User: This site on ribosome-binding factor A mixes a greasy helical surface with strands bearing charges of both signs. How can a two-helix minibinder suit both?

Target sequence: MASHRNEKINGLIQRELSLIIIHKMKDTRITDSNVSITRVKASSDLKTATVYVSIVGDENQKKIVLELLNNAKSFLRSSLGQVITVHSVPALVFEIDNSIEYGMHIESILQSLKDDKKSKDQNEENS

Starting binder: SPPLTTDQKEARVEQAGRDWRAEQDQLDDKMAAAGGDEAAREEVQREQRESTDRFLARVDAILAQ

The predicted pose of the binder on its target:
């Protein structure tokens, strides 16, 4: 019901906003950072949407790019309104999505534990 | 106290990851509810950083045992 409508608008925003950023944001700090929208979460009343992005760079570069995106949010919302046919376009707010990076880090840790488990089990004594 | 077995470390890291994801999902909802309120959004951002810092410290502590 409401979550299904939000999922539809989330996907539409993700697709169209990705294209708008590629074509209209020419600041080299943005283009060089390989900005990718990873997910969109619209509020239940559809008045706002949080746009989560993955940014290539160190922490300082990520902060700079995020600030540039948020400074442009009204421009990006207006551009989005020109290409999607919804009654009211949500206001945009950009946030960093570090979840992929942390997920890969945790997977690496779990793999290391699996390797250590095999070695440790071979060395464990029956006492 | 005895050190953790590799199985115990693995299970605890997995649980820490699940707890962290659940907390981040709740903070995502809080962020969406904050809307355009910059002060509320900054507070949620701080909570997200603190949640992640606690998660990483918890993993480090598990691995050290």
């Amino acid at each position: 019901m409401a979550s299904h409508r939000n999922e539809k608008i989330n996907g539409l925003i993700q697709r169209e906003l990705s294209l708008i950023i590629i074509h209209k944001m020419k600041d080299t700090r943005i283009t060089d950072s390989n900005v990718s929208i990873t997910r969109v979460k619209a509020s239940s009343d559809l008045k706002t949407a949080t746009v989560y992005v993955s940014i290539v760079g160190d922490e300082n570069q990520k902060k700079i790019v995020l600030e540039l995106l948020n400074n442009a949010k009204s421009f990006l919302r207006s551009s989005l309104g020109q290409v999607i046919t919804v009654h009211s376009v949500p206001a945009l707010v950009f946030e960093i999505d570090n979840s992929i990076e942390y997920g890969m880090h945790i997977e690496s840790i779990l793999q290391s534990l699996k390797d250590d488990k095999k070695s440790k089990d071979q060395n464990e004594e029956n006492s | 106290s005895p050190p953790l077995t590799t199985d115990q470390k693995e299970a605890r890291v997995e649980q820490a990851g699940r707890d962290w994801r659940a907390e981040q999902d709740q903070l995502d909802d809080k962020m969406a509810a904050a809307g355009g309120d910059e002060a509320a959004r900054e507070e949620v951002q701080r909570e997200q950083r603190e949640s992640t810092d606690r998660f990483l410290a918890r993993v480090d502590a598990i691995l050290a045992q």

Expert: It begins with nonpolar side chains against the helical surface and charged ones facing the strands. All structures and outcomes here come from computation, with no affinity measured. Each design makes swaps in the best binder so far, the incumbent, and is compared with it.

User: What does Ala32→Asp do?

Expert: Predicted binding is about the same. In helix 1, alanine rests against target Ser43, its backbone hydrogen-bonding to Thr48. Aspartate only grazes that region, and the swap is dropped.

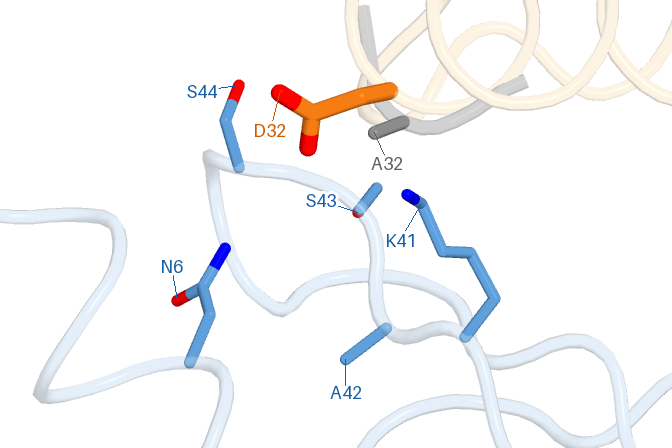
Ala32→Asp near target Lys41 and Ser43, with the old side chain gray (overlaid on the new pose), the new orange and target residues blue. Here and below, any dashes link polar atoms that lie close in one sampled model; the text follows the consensus of the predictions, so the two can differ.

User: And Asp28→Arg + Arg41→Leu?

Expert: This is predicted to weaken binding. The original residues form salt bridges with target Arg39 and Glu95, respectively. Losing those pairings may be responsible, but the design has no reliable pose.

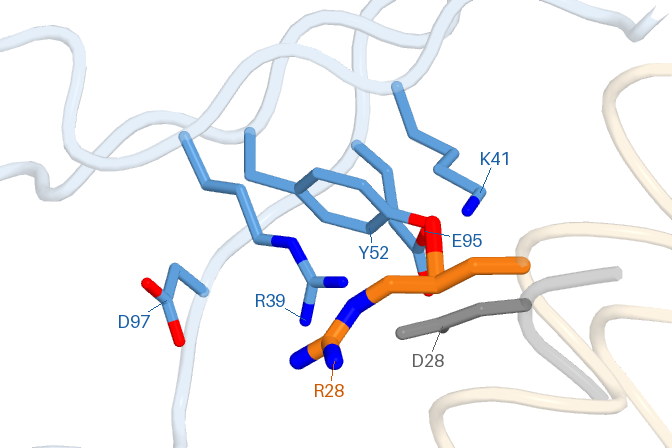
Asp28→Arg near target Arg39, Lys41 and Tyr52.

User: What about Asp7→Ala + Trp20→Phe?

Expert: Modelled binding holds level, so the incumbent stays. Alanine gives up the salt bridge to target Lys117, while phenylalanine keeps tryptophan's contact with target Tyr102 but loses Ser99.

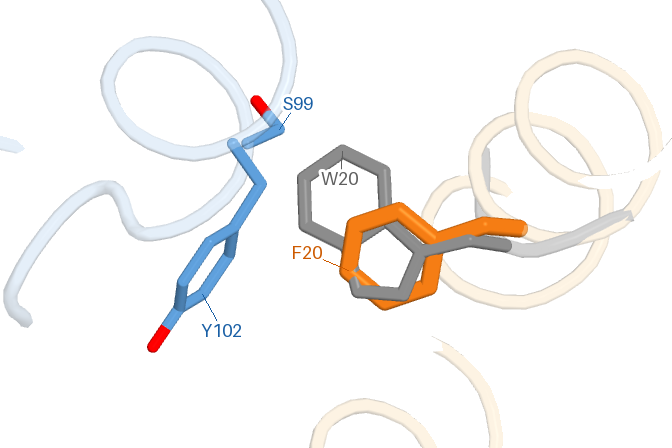
Trp20→Phe beside target Ser99 and Tyr102.

User: Thr6→Asp + Asp28→Asn?

Expert: The pair is predicted to weaken binding. Thr6 normally lies against target Leu113 and Lys117, and asparagine lacks the charge that pairs with target Arg39. Either could matter, and the new pose is uncertain.

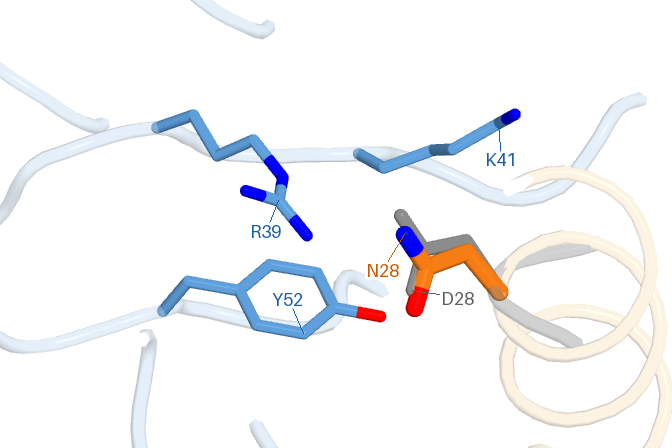
Asp28→Asn, overlaid on the earlier pose, near target Arg39 and Tyr52.

User: How does Lys9→Val + Glu14→Val fare?

Expert: Predicted binding hardly moves, and neither is kept. Val9 preserves the contact with target Leu113, while Val14 only brushes target Leu110, which the longer glutamate reaches.

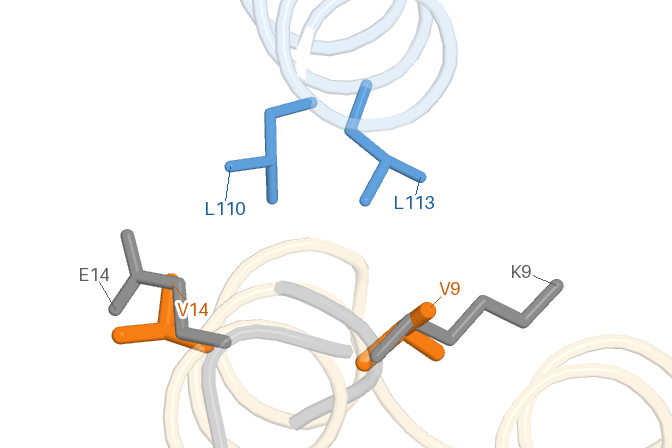
Lys9→Val + Glu14→Val beside target Leu110 and Leu113.

User: Met31→Tyr + Arg41→Lys?

Expert: Binding is predicted to weaken. Both original residues meet target Glu95, and Arg41 also touches target Val93. Lysine retains the charge, but without a dependable pose the cause remains open.

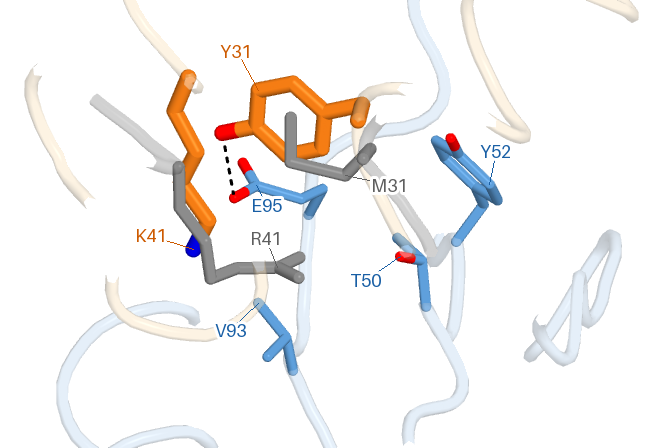
Met31→Tyr + Arg41→Lys near target Val93 and Glu95.

User: And Glu10→Asp + Val13→Met?

Expert: This too is predicted to weaken binding. Glu10 sits against target Leu113, and Val13 against target Ile109 and Leu110. Changing their lengths may spoil the fit, though no trustworthy pose shows how.

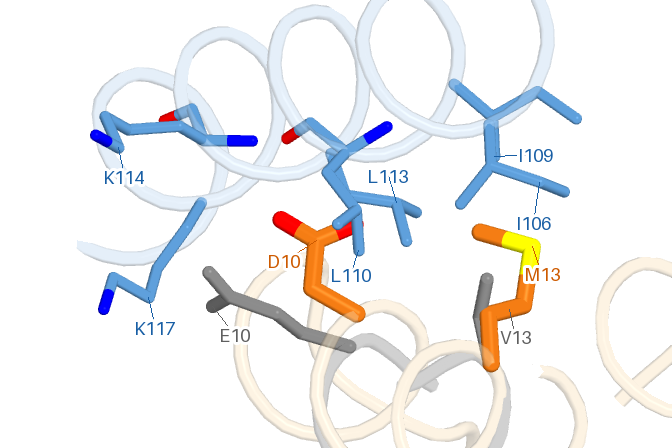
Glu10→Asp + Val13→Met, overlaid on the earlier pose, near target Ile109, Leu110 and Leu113.

User: What of Glu10→Lys + Asp29→Glu?

Expert: The prediction is essentially unchanged. Lys10 only skims target Leu113, while Glu29 preserves aspartate's salt bridge to target Lys41. The starting binder remains the incumbent.

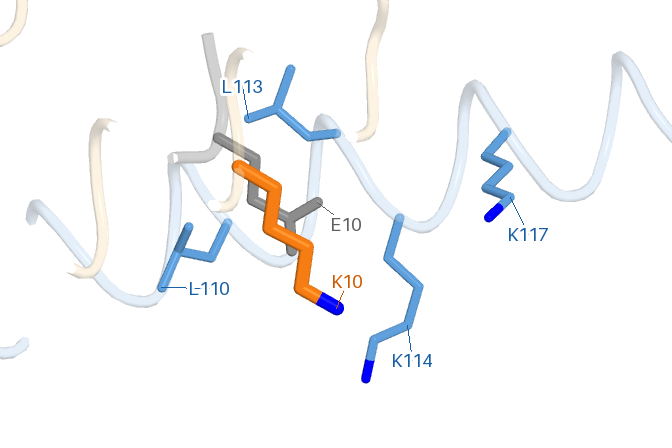
Glu10→Lys near target Leu110 and Leu113.

User: Arg41→Val + Gln45→Lys?

Expert: Expected binding is similar, so neither is adopted. Valine loses the salt bridge to target Glu95, but Lys45 forms one in place of glutamine's hydrogen bond, perhaps compensating.

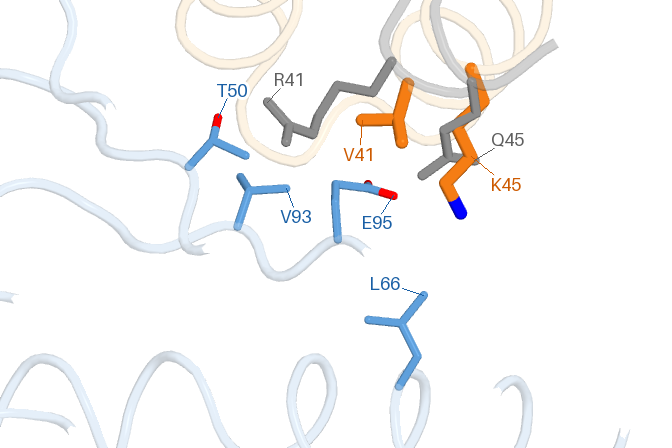
Arg41→Val + Gln45→Lys near target Val93 and Glu95.

User: What does Phe55→Ser do?

Expert: It is predicted to strengthen binding greatly. In helix 2, phenylalanine leans on target Ile106. Serine instead touches and hydrogen-bonds to target Tyr102, which binder Leu56 now reaches too. Removing the bulky ring plausibly lets the helix settle against the tyrosine. This design becomes the incumbent.

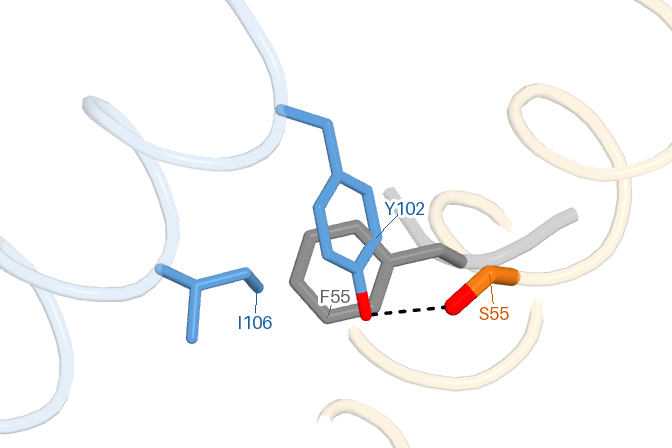
Phe55→Ser beside target Tyr102 and Ile106.

User: And Trp20→Phe on that background?

Expert: It makes little predicted difference. Either ring covers target Ser99 and Tyr102, suggesting that a smaller aromatic suffices. Tryptophan stays.

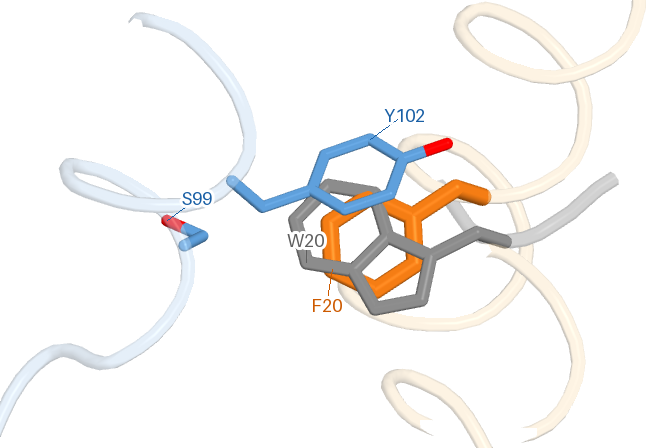
Trp20→Phe with target Ser99 and Tyr102.

User: Lys9→Gly?

Expert: The swap is predicted to weaken binding. Lysine lies against target Leu113, which glycine scarcely reaches. Since valine is tolerated in an earlier pair, lost packing or helix stability seems likelier than lost charge.

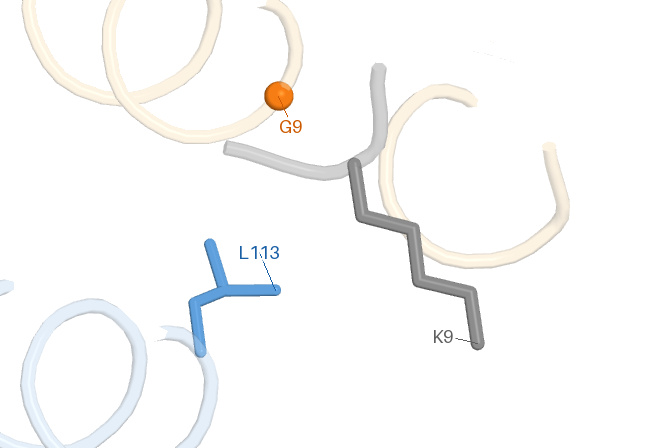
Lys9→Gly beside target Leu113.

User: How about Glu10→Ile + Leu56→Gln?

Expert: Together they are predicted to strengthen binding, and both join the incumbent. Ile10 keeps glutamate's contacts with target Leu113 and Lys114, offering a greasier surface. Gln56 stays against target Tyr102, adding a backbone hydrogen bond there and a hydrogen bond to target His105. Binder Glu14 also gains a salt bridge to target Lys114. Neither swap can be credited alone.

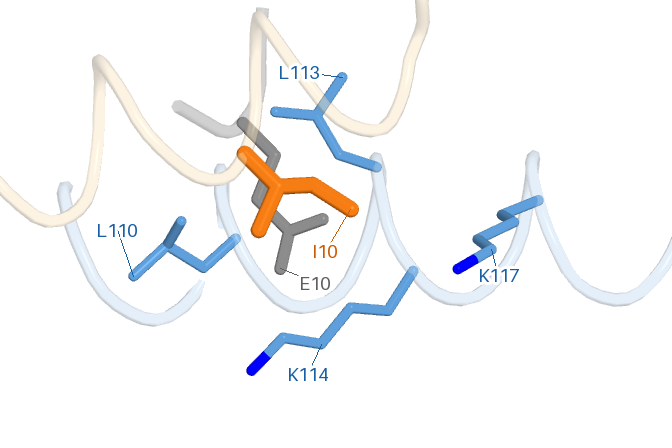
Glu10→Ile near target Leu113 and Lys114.

User: Arg41→Tyr?

Expert: This is predicted to weaken binding. Arginine's contacts with target Val93 and Glu95 vanish, salt bridge included, and tyrosine finds no lasting partner. Binder Asp28 and Ala32 also lose contacts, suggesting a wider loosening along the strands.

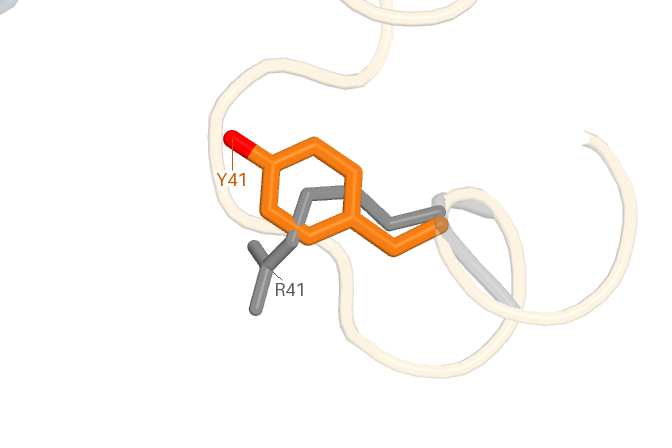
Arg41→Tyr, with the old binder overlaid on the new pose and no target residue near enough to draw.

User: What about Ala32→Leu + Gln45→Arg?

Expert: The pair is predicted to strengthen binding and is carried forward. Leucine loses the backbone hydrogen bond to target Thr48 but extends its packing from target Lys41 and Ser43 to Ala42 and Ala49. Arg45 turns a hydrogen bond with target Glu95 into a salt bridge. Either or both may account for the gain.

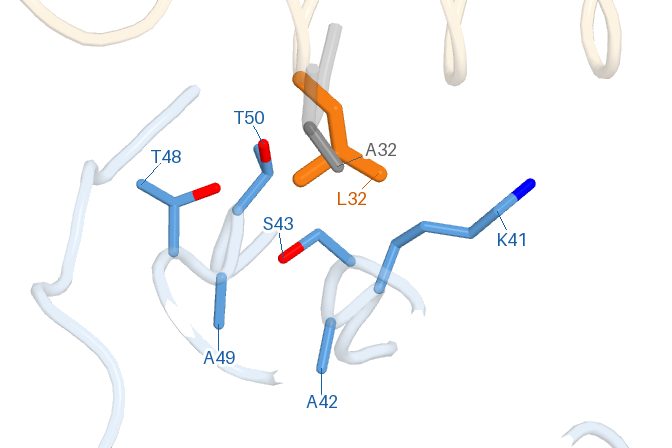
Ala32→Leu among target Lys41, Ala42, Ser43 and Ala49.

User: Asp7→Gly?

Expert: Predicted binding stays level despite the lost salt bridge to target Lys117, so that pairing appears dispensable. The incumbent stands.

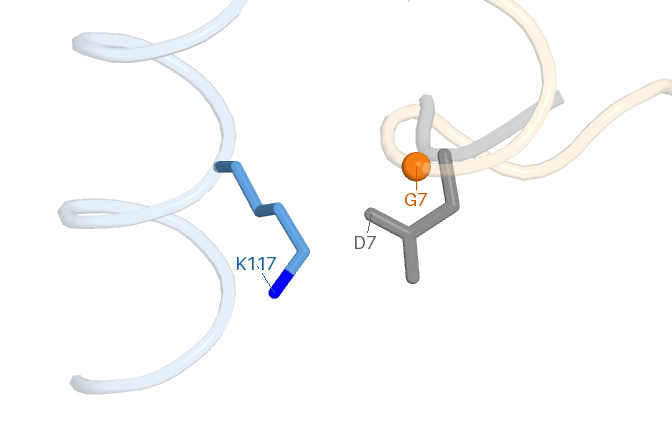
Asp7→Gly beside target Lys117.

User: And Asp28→Trp + Leu63→Ile?

Expert: These are predicted to weaken binding. Tryptophan lies against target Arg39, Lys41 and Tyr52 but lacks aspartate's salt bridge and hydrogen bond. Ile63 retains the contacts with target Ile109 and Leu113, making position 28 the likelier cause, though unproven.

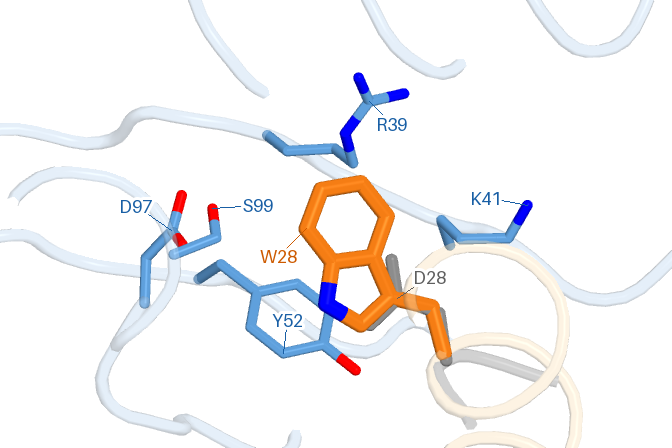
Asp28→Trp near target Arg39, Lys41 and Tyr52.

User: Asp7→Asn + Arg41→Met?

Expert: Computed binding is comparable, and neither is retained. Both salt bridges go, yet Asn7 still touches target Lys117, and Met41 target Val93 and Glu95. With binder Arg45 available to pair with Glu95, packing may be enough at position 41.

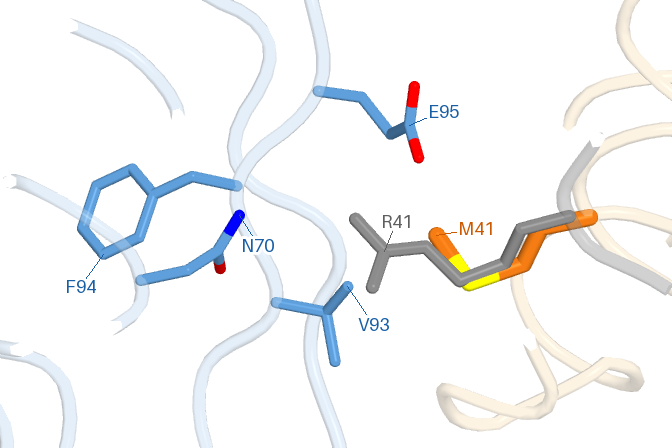
Arg41→Met near target Val93, Phe94 and Glu95.

User: Trp20→Ser + Leu63→Trp?

Expert: The combination is predicted to weaken binding. Serine hydrogen-bonds to target Tyr102 but gives up Ser99 and Gly103, while Trp63 adds target Ser112 to leucine's contacts. Binder Ser55 and Gln56 lose hydrogen bonds, so one or both swaps may shift helix 2.

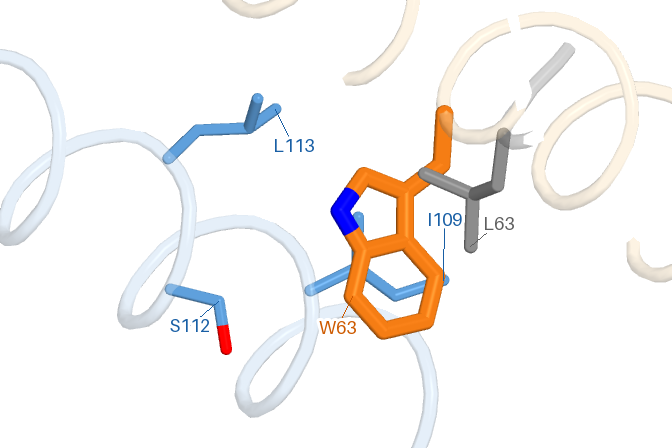
Leu63→Trp beside target Ile109, Ser112 and Leu113.

User: Which design comes out best?

Expert: The incumbent carrying Glu10→Ile + Ala32→Leu + Gln45→Arg + Phe55→Ser + Leu56→Gln. It is predicted to bind far more strongly than the start, with a confidently modelled interface.

Its sequence: SPPLTTDQKIARVEQAGRDWRAEQDQLDDKMLAAGGDEAAREEVRREQRESTDRSQARVDAILAQ

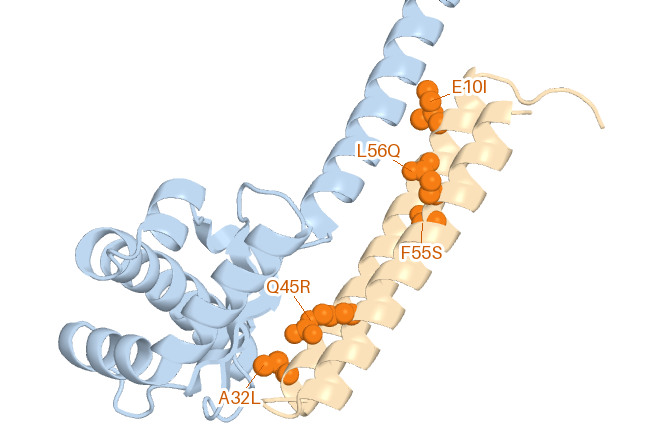
The whole final complex, with the target pale blue, the binder pale orange and the changed side chains as orange spheres.

User: So what does this target want from a binder?

Expert: Around target Tyr102 and His105, the predictions favor hydrogen-bonding side chains: a small serine at binder position 55, the clearest single gain, and glutamine at 56, supported only together with Ile10. An aromatic ring at 20 also covers that tyrosine.

Along target Ile109, Leu110 and Leu113, they favor hydrocarbon packing from binder positions 9, 10, 13 and 63, while the salt bridge from position 7 looks optional.

On the strands, they favor matched charges: aspartate at binder position 28 for target Arg39 and Tyr52, an acid at 29 for target Lys41, and a positive residue at 41 or 45 for target Glu95. Leucine at 32, paired with Arg45, broadens the packing there.

They disfavor phenylalanine at binder position 55, glycine at 9 and tyrosine at 41. Replacing Asp28 also looks risky, since every design that does so is predicted to weaken binding, although each carries a second swap.